# Designing a nanobody against a nuclear transport factor 2 family protein

Our target was a nuclear transport factor 2 family protein from the Terrabacteria group: MDVVEQIRERTEAMWEVYNSHDADALAAFYEPSYWTTEEEEVRANMRPFRNFGISIRPEETSPPTEIAPGQWEIRQTGHFPLGSVKLVFIWQEFDGVWLLIHTDAE

Our starting nanobody, numbered sequentially along the chain, was: EVQLAESGGGLVEPGGSLRLSCAASGRSISDYAMGWGRQAPGKQRELVATIRSSGELWYVDSVKGRFTISRDNAKNTVYLQMNSLKPEDTAVYYCNAMRFLEGWRRSWSWGQGTQVTVSS

Computed backbone of the complex, before any changes:
């Protein structure tokens, strides 16, 4: 399986966990030091979706692209009833596991 | 931030109608996506209907064709017209408002709720 497909599969797995509204499980998708900086905001952003039982439906808007050696960017739009958000994820592989090193909402 | 107050709930027979109102204060709703959620006893809260600031509508399948959400930005008010009511529509109905802030941040507000009971 090529890297593009690996990133798509990893991103899809991440969304399954996000939509289960289990922030503790979501931490496994983040590089550990990055999770430490993002955890509070991730939990806060997830809370309304958990409270209303809402799933975010991702739509890929740019394919996985290597933006630096070993760092792959994928862009998506996350859809939910009240709106949508443009998302940027940057993945890097650590010991055979793709982990998020950057996330952004535009 | 925006404060929301629901009204219009009550007891109604199956097949009846009710109109819920959500009066907003503290801030104009023109920039908000507005919605109605409900929570039946022992169940998780669910979104029922939303209307984006653009006017785009969404309804959960169980109410589609029976419920209509609308907004009147001039009156700072959102409505839910509920027709052909069924016993399974019995719940506390909550008005909610969401707008985007910078980055990942969002402003979410909801009211105290109004009880709707559909019973013979």

The structures were computed rather than measured, so every binding effect is a prediction.

## 1. Positions 50 and 106

We began with two nanobody swaps, T to V at position 50 in CDR2 and R to Q at position 106 in CDR3. T50 had hydrogen-bonded to target P81's backbone and touched P81 and L82, while R106 only grazed the target.

By the model, this mutant was more likely to bind, and it became the current lead. V50 kept the packing without the hydrogen bond, and Q106 met target F49. Added nonpolar contact may have helped, though neither swap could claim the credit alone.

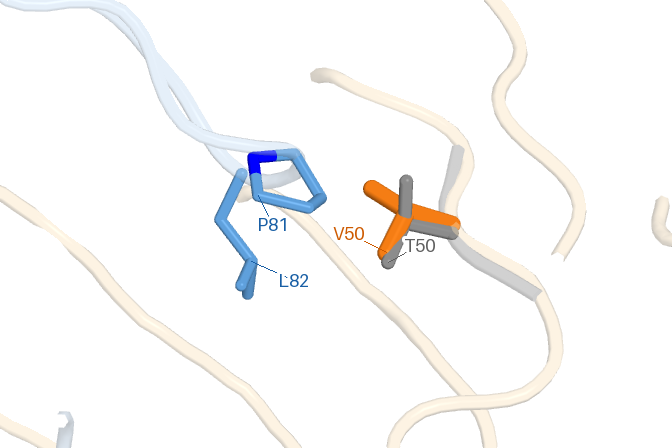
T to V at position 50 beside target P81 and L82, with the old side chain gray, the new one orange and target residues blue. Throughout, dashed lines are the polar contacts of just the one model drawn; some don't hold up in repeat predictions, and the text doesn't count them.

## 2. Positions 52 and 98

Next came R to I at position 52 and M to L at position 98. R52 had hydrogen-bonded to the backbone of target F80 and P81; M98, in CDR3, lay against F80 and L82.

Predicted binding became far less likely, and no reliable pose emerged. Isoleucine's side chain cannot donate hydrogen bonds, which perhaps mattered, but leucine's branching could also have fitted poorly.

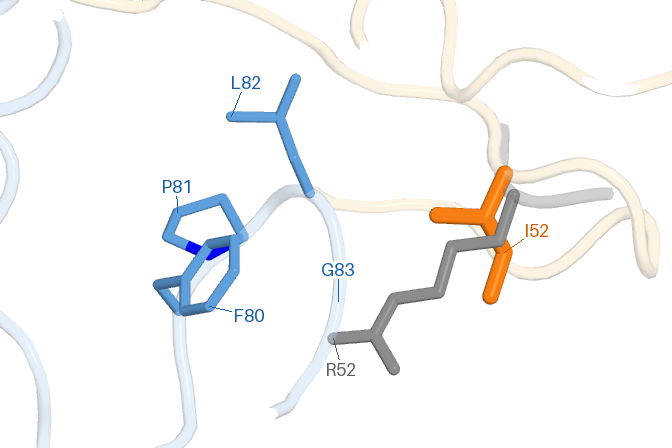
R to I at position 52, near target F80, P81, L82 and G83.

## 3. Positions 50 and 58

In CDR2, we swapped V to K at position 50 and W to F at position 58. Both old residues had touched target P81, and V50 also reached L82.

The model rated this mutant far less likely to bind and could not place it with confidence. Burying lysine's charge against nonpolar residues was a plausible cost, though the smaller ring might have contributed.

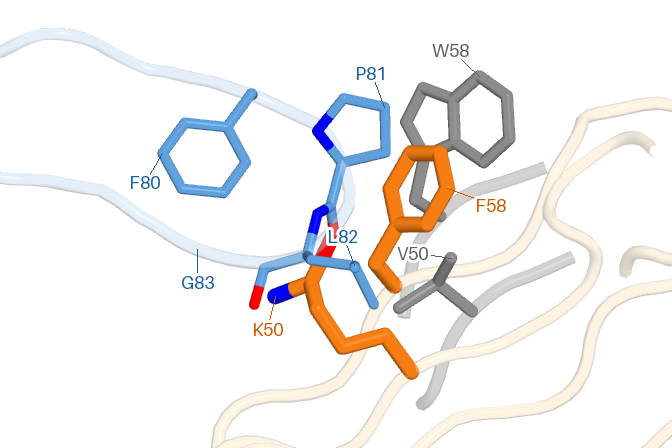
V to K at position 50 and W to F at position 58, around target P81 and L82.

## 4. Position 50

Then we tried V to Y at position 50 alone, replacing the valine against target P81 and L82.

Binding was less likely in the model. Y50 held L82 but lost P81, and the nanobody's L47 lost L82. The ring was probably too bulky here.

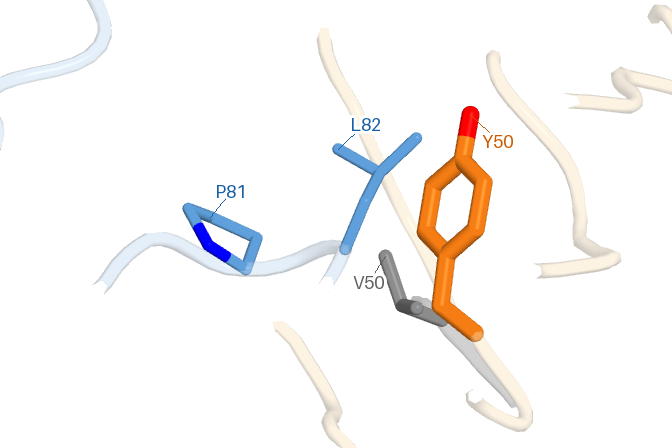
V to Y at position 50, beside target P81 and L82.

## 5. Positions 33 and 58

This mutant combined A to K at position 33, in CDR1, with W to H at position 58. A33 had rested on target L82, and W58 on P81.

The predicted chance of binding fell sharply, with no dependable pose. Both swaps brought polar groups to a nonpolar patch, and either could have been responsible.

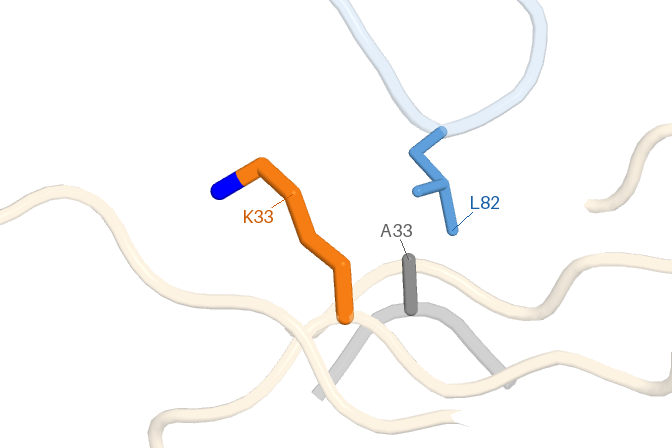
A to K at position 33, beside target L82.

## 6. Positions 50 and 108

We paired V to W at position 50 with W to Q at position 108. V50 had touched target P81 and L82, while W108, in CDR3, spanned P48, F52 and L82.

This mutant was far less likely to bind, by the model, and its placement was uncertain. We had probably crowded one site while stripping a broad hydrophobic surface from another.

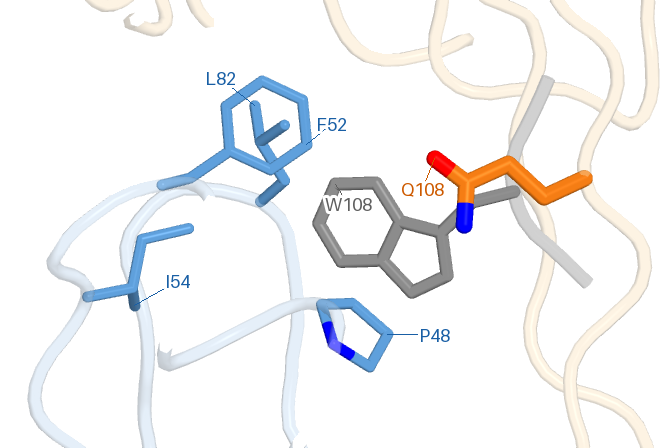
W to Q at position 108, among target P48, F52, I54 and L82.

## 7. Positions 50 and 100

Here the swaps were V to I at position 50, against target P81 and L82, and F to V at position 100, where the CDR3 ring had covered target F80, G83 and S84.

The model made binding far less likely. I50 kept valine's partners, but V100 made no lasting contact, and the nanobody's L47 lost L82. Crowding at 50 or branching near the backbone at 100 might have explained it.

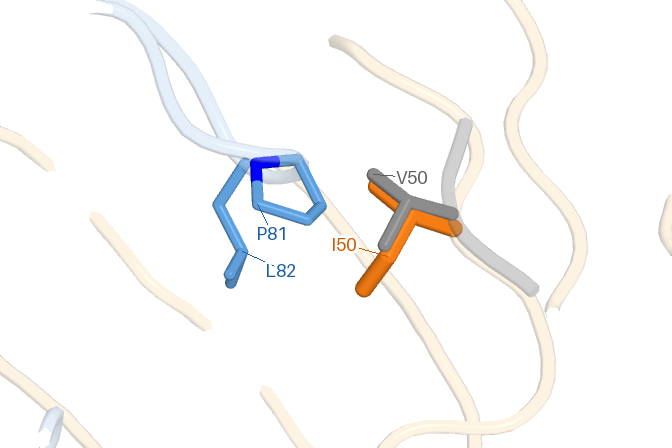
V to I at position 50, against target P81 and L82.

## 8. Position 100

What about F to Y at position 100, adding a hydroxyl to the ring over target F80, G83 and S84?

The predicted likelihood of binding hardly moved, so we kept the current lead. Y100 traded that packing for a hydrogen bond to target S84's backbone, apparently an even exchange.

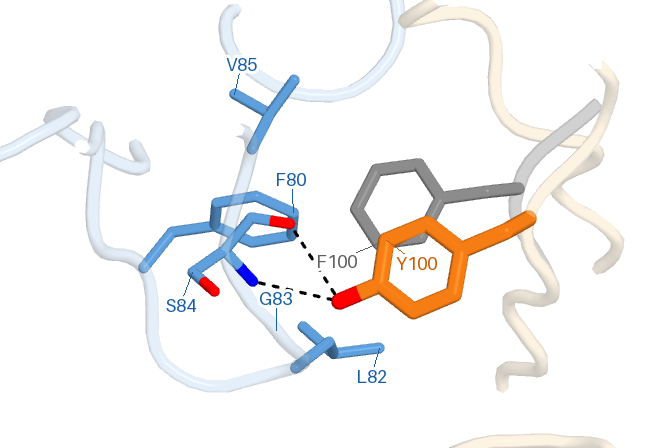
F to Y at position 100, near target F80, G83 and S84.

## 9. Position 98

We swapped M to Y at position 98, where methionine had nestled against target F80 and L82.

The mutant came out less likely to bind in the model. Y98 kept both partners, so the contacts did not explain the drop. Perhaps a flexible chain fitted better than a rigid ring.

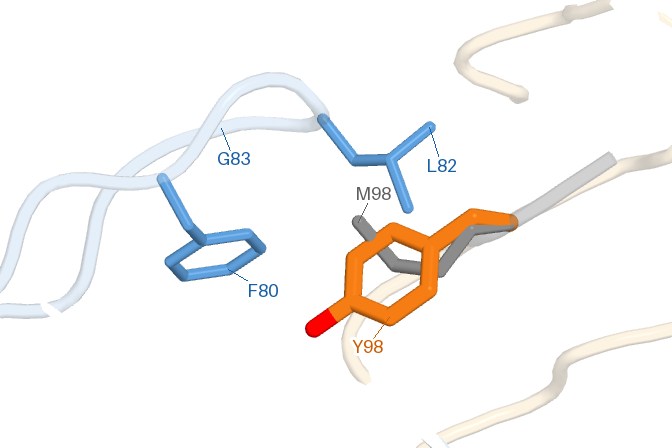
M to Y at position 98, beside target F80 and L82.

## 10. Positions 50 and 104

We combined V to T at position 50 with W to F at position 104. V50 had contacted target P81 and L82; W104, in CDR3, had contacted L87 and A105.

By the model, binding was about as likely as before, and neither swap was kept. T50 regained its hydrogen bond to P81, while F104 retained only A105. Similarly sized threonine and valine both seemed to fit.

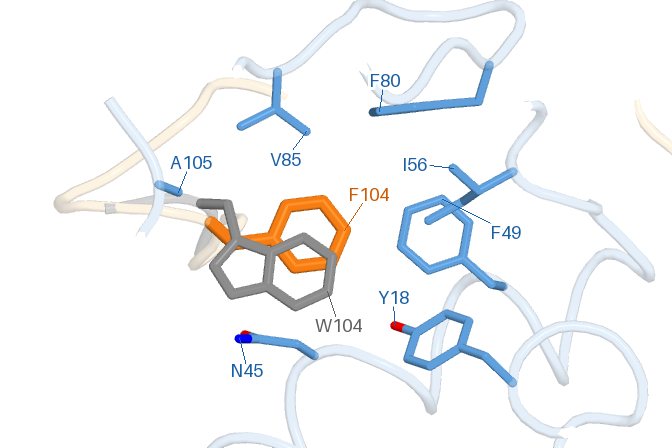
W to F at position 104, near target N45, V85 and A105.

## 11. Position 104

Now we took W to F at position 104 by itself, shrinking the ring that touched target L87 and A105.

Again, the predicted odds held steady. F104 shifted to target N45, I56 and V85, suggesting that this part of the loop could settle in several ways.

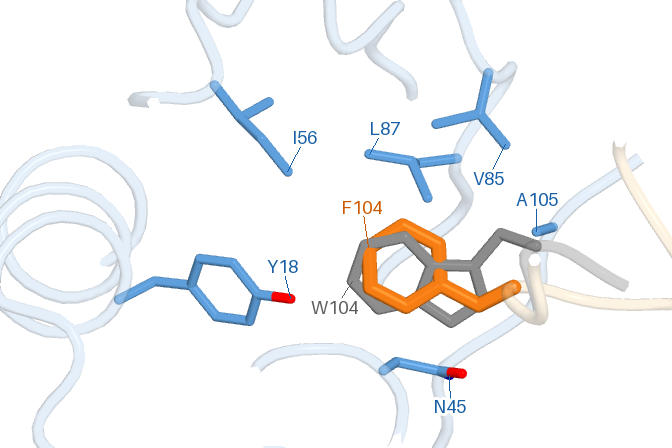
W to F at position 104, among target N45, I56, V85, L87 and A105.

## 12. Positions 58 and 106

The next mutant carried W to Y at position 58 and Q to E at position 106. W58 had leaned on target P81, and Q106 on F49.

It was predicted to be far less likely to bind. Y58 still touched P81, but the nanobody's E106 merely brushed target F80, and its L47 and F100 lost aromatic partners. The new negative charge, near a nonpolar patch on an acidic target, was the likelier culprit.

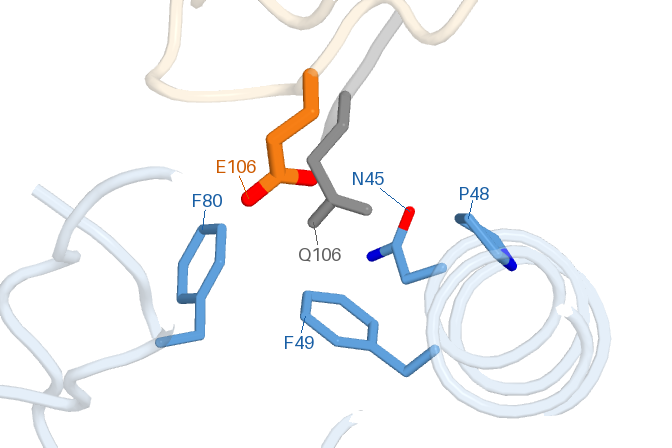
Q to E at position 106, near target N45, P48, F49 and F80.

## 13. Position 106

We then tried Q to S at position 106, shortening the side chain that reached target F49.

The model judged binding about equally likely, and the current lead stayed. S106 had no stable target contact, so touching F49 from here appeared dispensable.

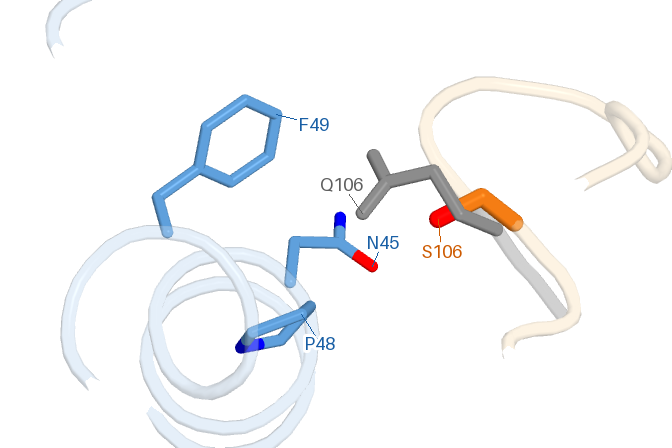
Q to S at position 106, near target N45, P48 and F49.

## 14. Position 96

At the base of CDR3, we swapped N to V at position 96. The asparagine had only skimmed target F52 and L82.

Binding became more likely, by the model, and this mutant took over as the current lead. V96 packed against target F52, while the nanobody's W108 moved from F52 to I54. A nonpolar side chain presumably suited that ring better than an amide did.

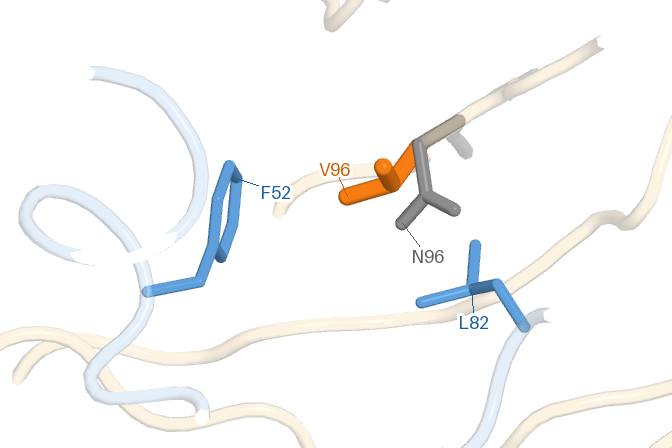
N to V at position 96, beside target F52 and L82.

## 15. Positions 52 and 104

From there, we made R to Q at position 52 and W to F at position 104. R52 had hydrogen-bonded to the backbone of target F80 and P81, and W104 now touched A105.

The modeled chance of binding was essentially unchanged. Q52 kept the bond to P81, and F104 added target V85. A hydrogen-bond donor at 52 may have mattered more than a charge.

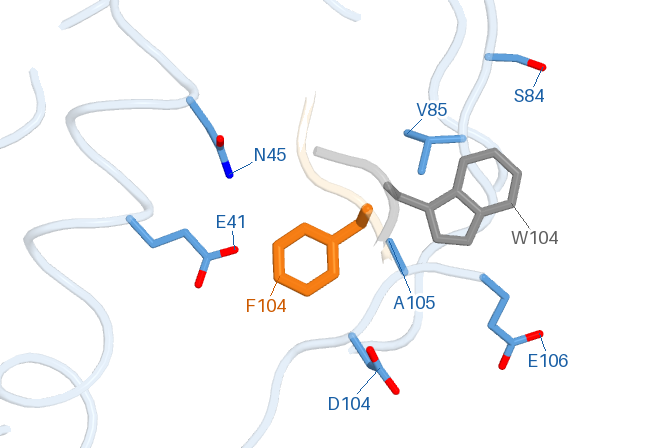
W to F at position 104, near target V85 and A105.

## 16. Positions 100 and 104

We tried F to L at position 100 and W to A at position 104, removing rings that had touched target F80, G83 and S84, and target A105, respectively.

The mutant was about as likely to bind as the current lead, by the model. L100 just grazed S84, while A104 reached target A105 and E106. Neither ring seemed essential.

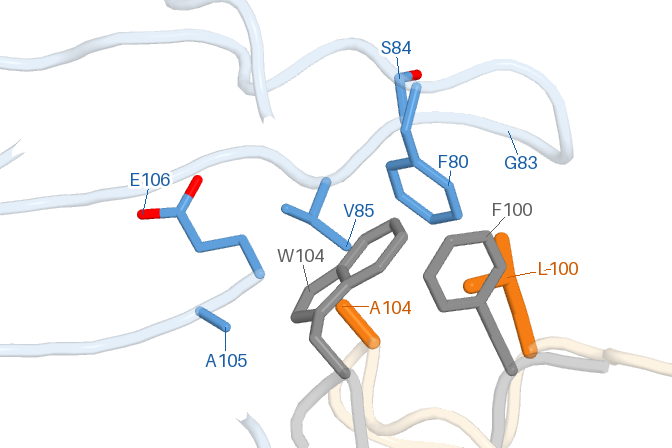
W to A at position 104 and F to L at position 100, near target F80, S84 and A105.

## 17. Positions 58 and 96

Next were W to Y at position 58, against target P81, and V to L at position 96, against target F52.

Predicted binding stayed level, and we kept neither swap. Both new residues held the same partners. This tolerance of Y58 pointed further toward glutamate as the problem in mutant 12.

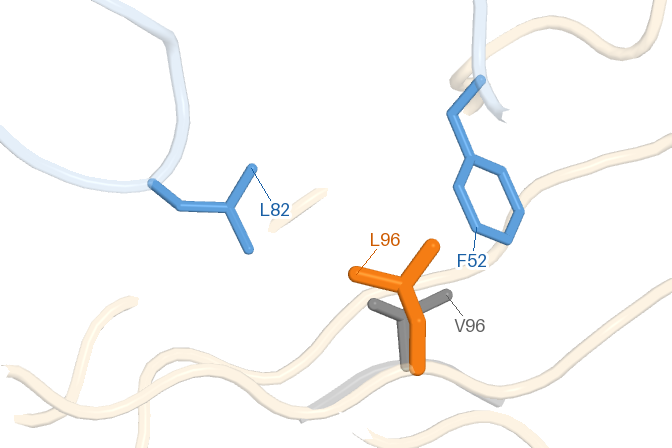
V to L at position 96, beside target F52 and L82.

## 18. Positions 50 and 104

With V96 in place, we revisited V to T at position 50 and W to F at position 104. The old residues had touched target P81 and L82, and target A105, respectively.

The model found binding neither more nor less likely. T50 hydrogen-bonded to P81, and F104's backbone to target N45, but the nanobody's F100 lost G83 and S84, perhaps offsetting those gains.

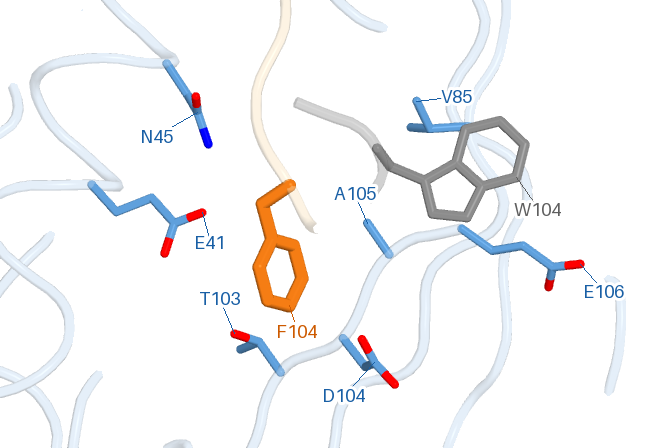
W to F at position 104, near target N45 and A105.

## 19. Positions 100 and 104

We swapped F to H at position 100 and W to I at position 104. F100 had lain over target F80, G83 and S84, and W104 against A105.

By the model, this mutant was more likely to bind, making it the current lead. H100 touched the target only lightly, while I104 packed against L87 and A105. Isoleucine may have fitted that nonpolar strand surface better, though neither swap was tested alone.

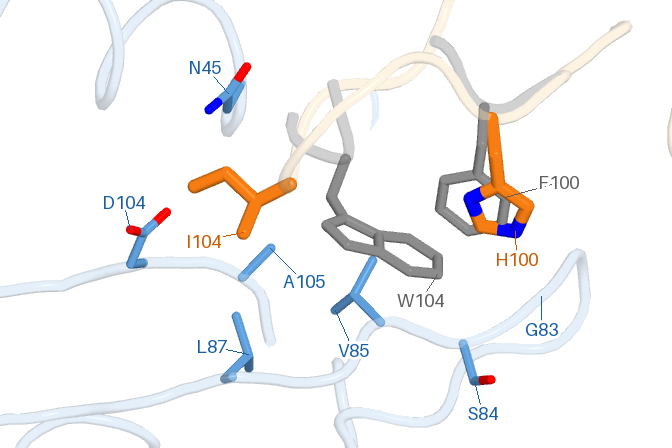
W to I at position 104 and F to H at position 100, near target S84, V85, L87 and A105.

## What the target wanted

That mutant was the best overall, carrying V50, V96, H100, I104 and Q106. It was predicted to be far more likely to bind than the start, with a confidently modeled interface: EVQLAESGGGLVEPGGSLRLSCAASGRSISDYAMGWGRQAPGKQRELVAVIRSSGELWYVDSVKGRFTISRDNAKNTVYLQMNSLKPEDTAVYYCVAMRHLEGIRQSWSWGQGTQVTVSS

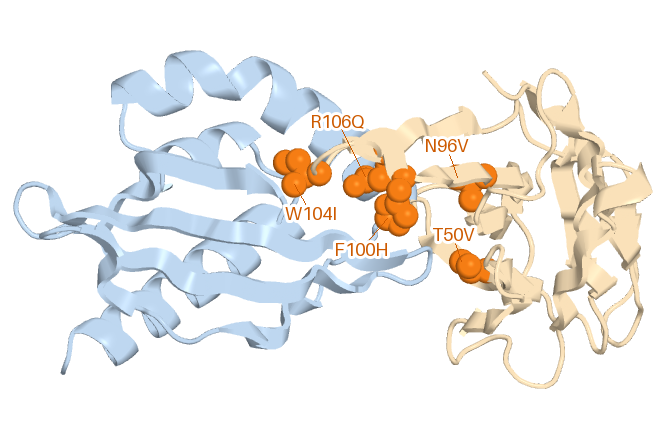
The final complex, with the target pale blue, the nanobody pale orange and the changed side chains as orange spheres.

The predictions favored nonpolar cover for target F80, P81 and L82, supplied by the nanobody's A33, L47, V50, W58, M98 and W108. They preferred compact valine or threonine at nanobody position 50, a hydrogen-bond donor at 52, an aromatic ring at 58 and methionine over tyrosine at 98. Target F52 suited valine or leucine at 96, with framework residues R45, Y94 and W110 alongside. At the edges, the nanobody's Q44 hydrogen-bonded to target R50's backbone, and its R105 formed a salt bridge with target E41.

Nanobody positions 100 and 104 were more forgiving, with histidine and isoleucine the best predicted pair, and 106 accepted neutral glutamine or serine. The model disfavored a bulky ring at 50. On evidence from paired swaps only, it also argued against lysine at 33 or 50, isoleucine at 52, valine at 100, glutamate at 106 and giving up W108.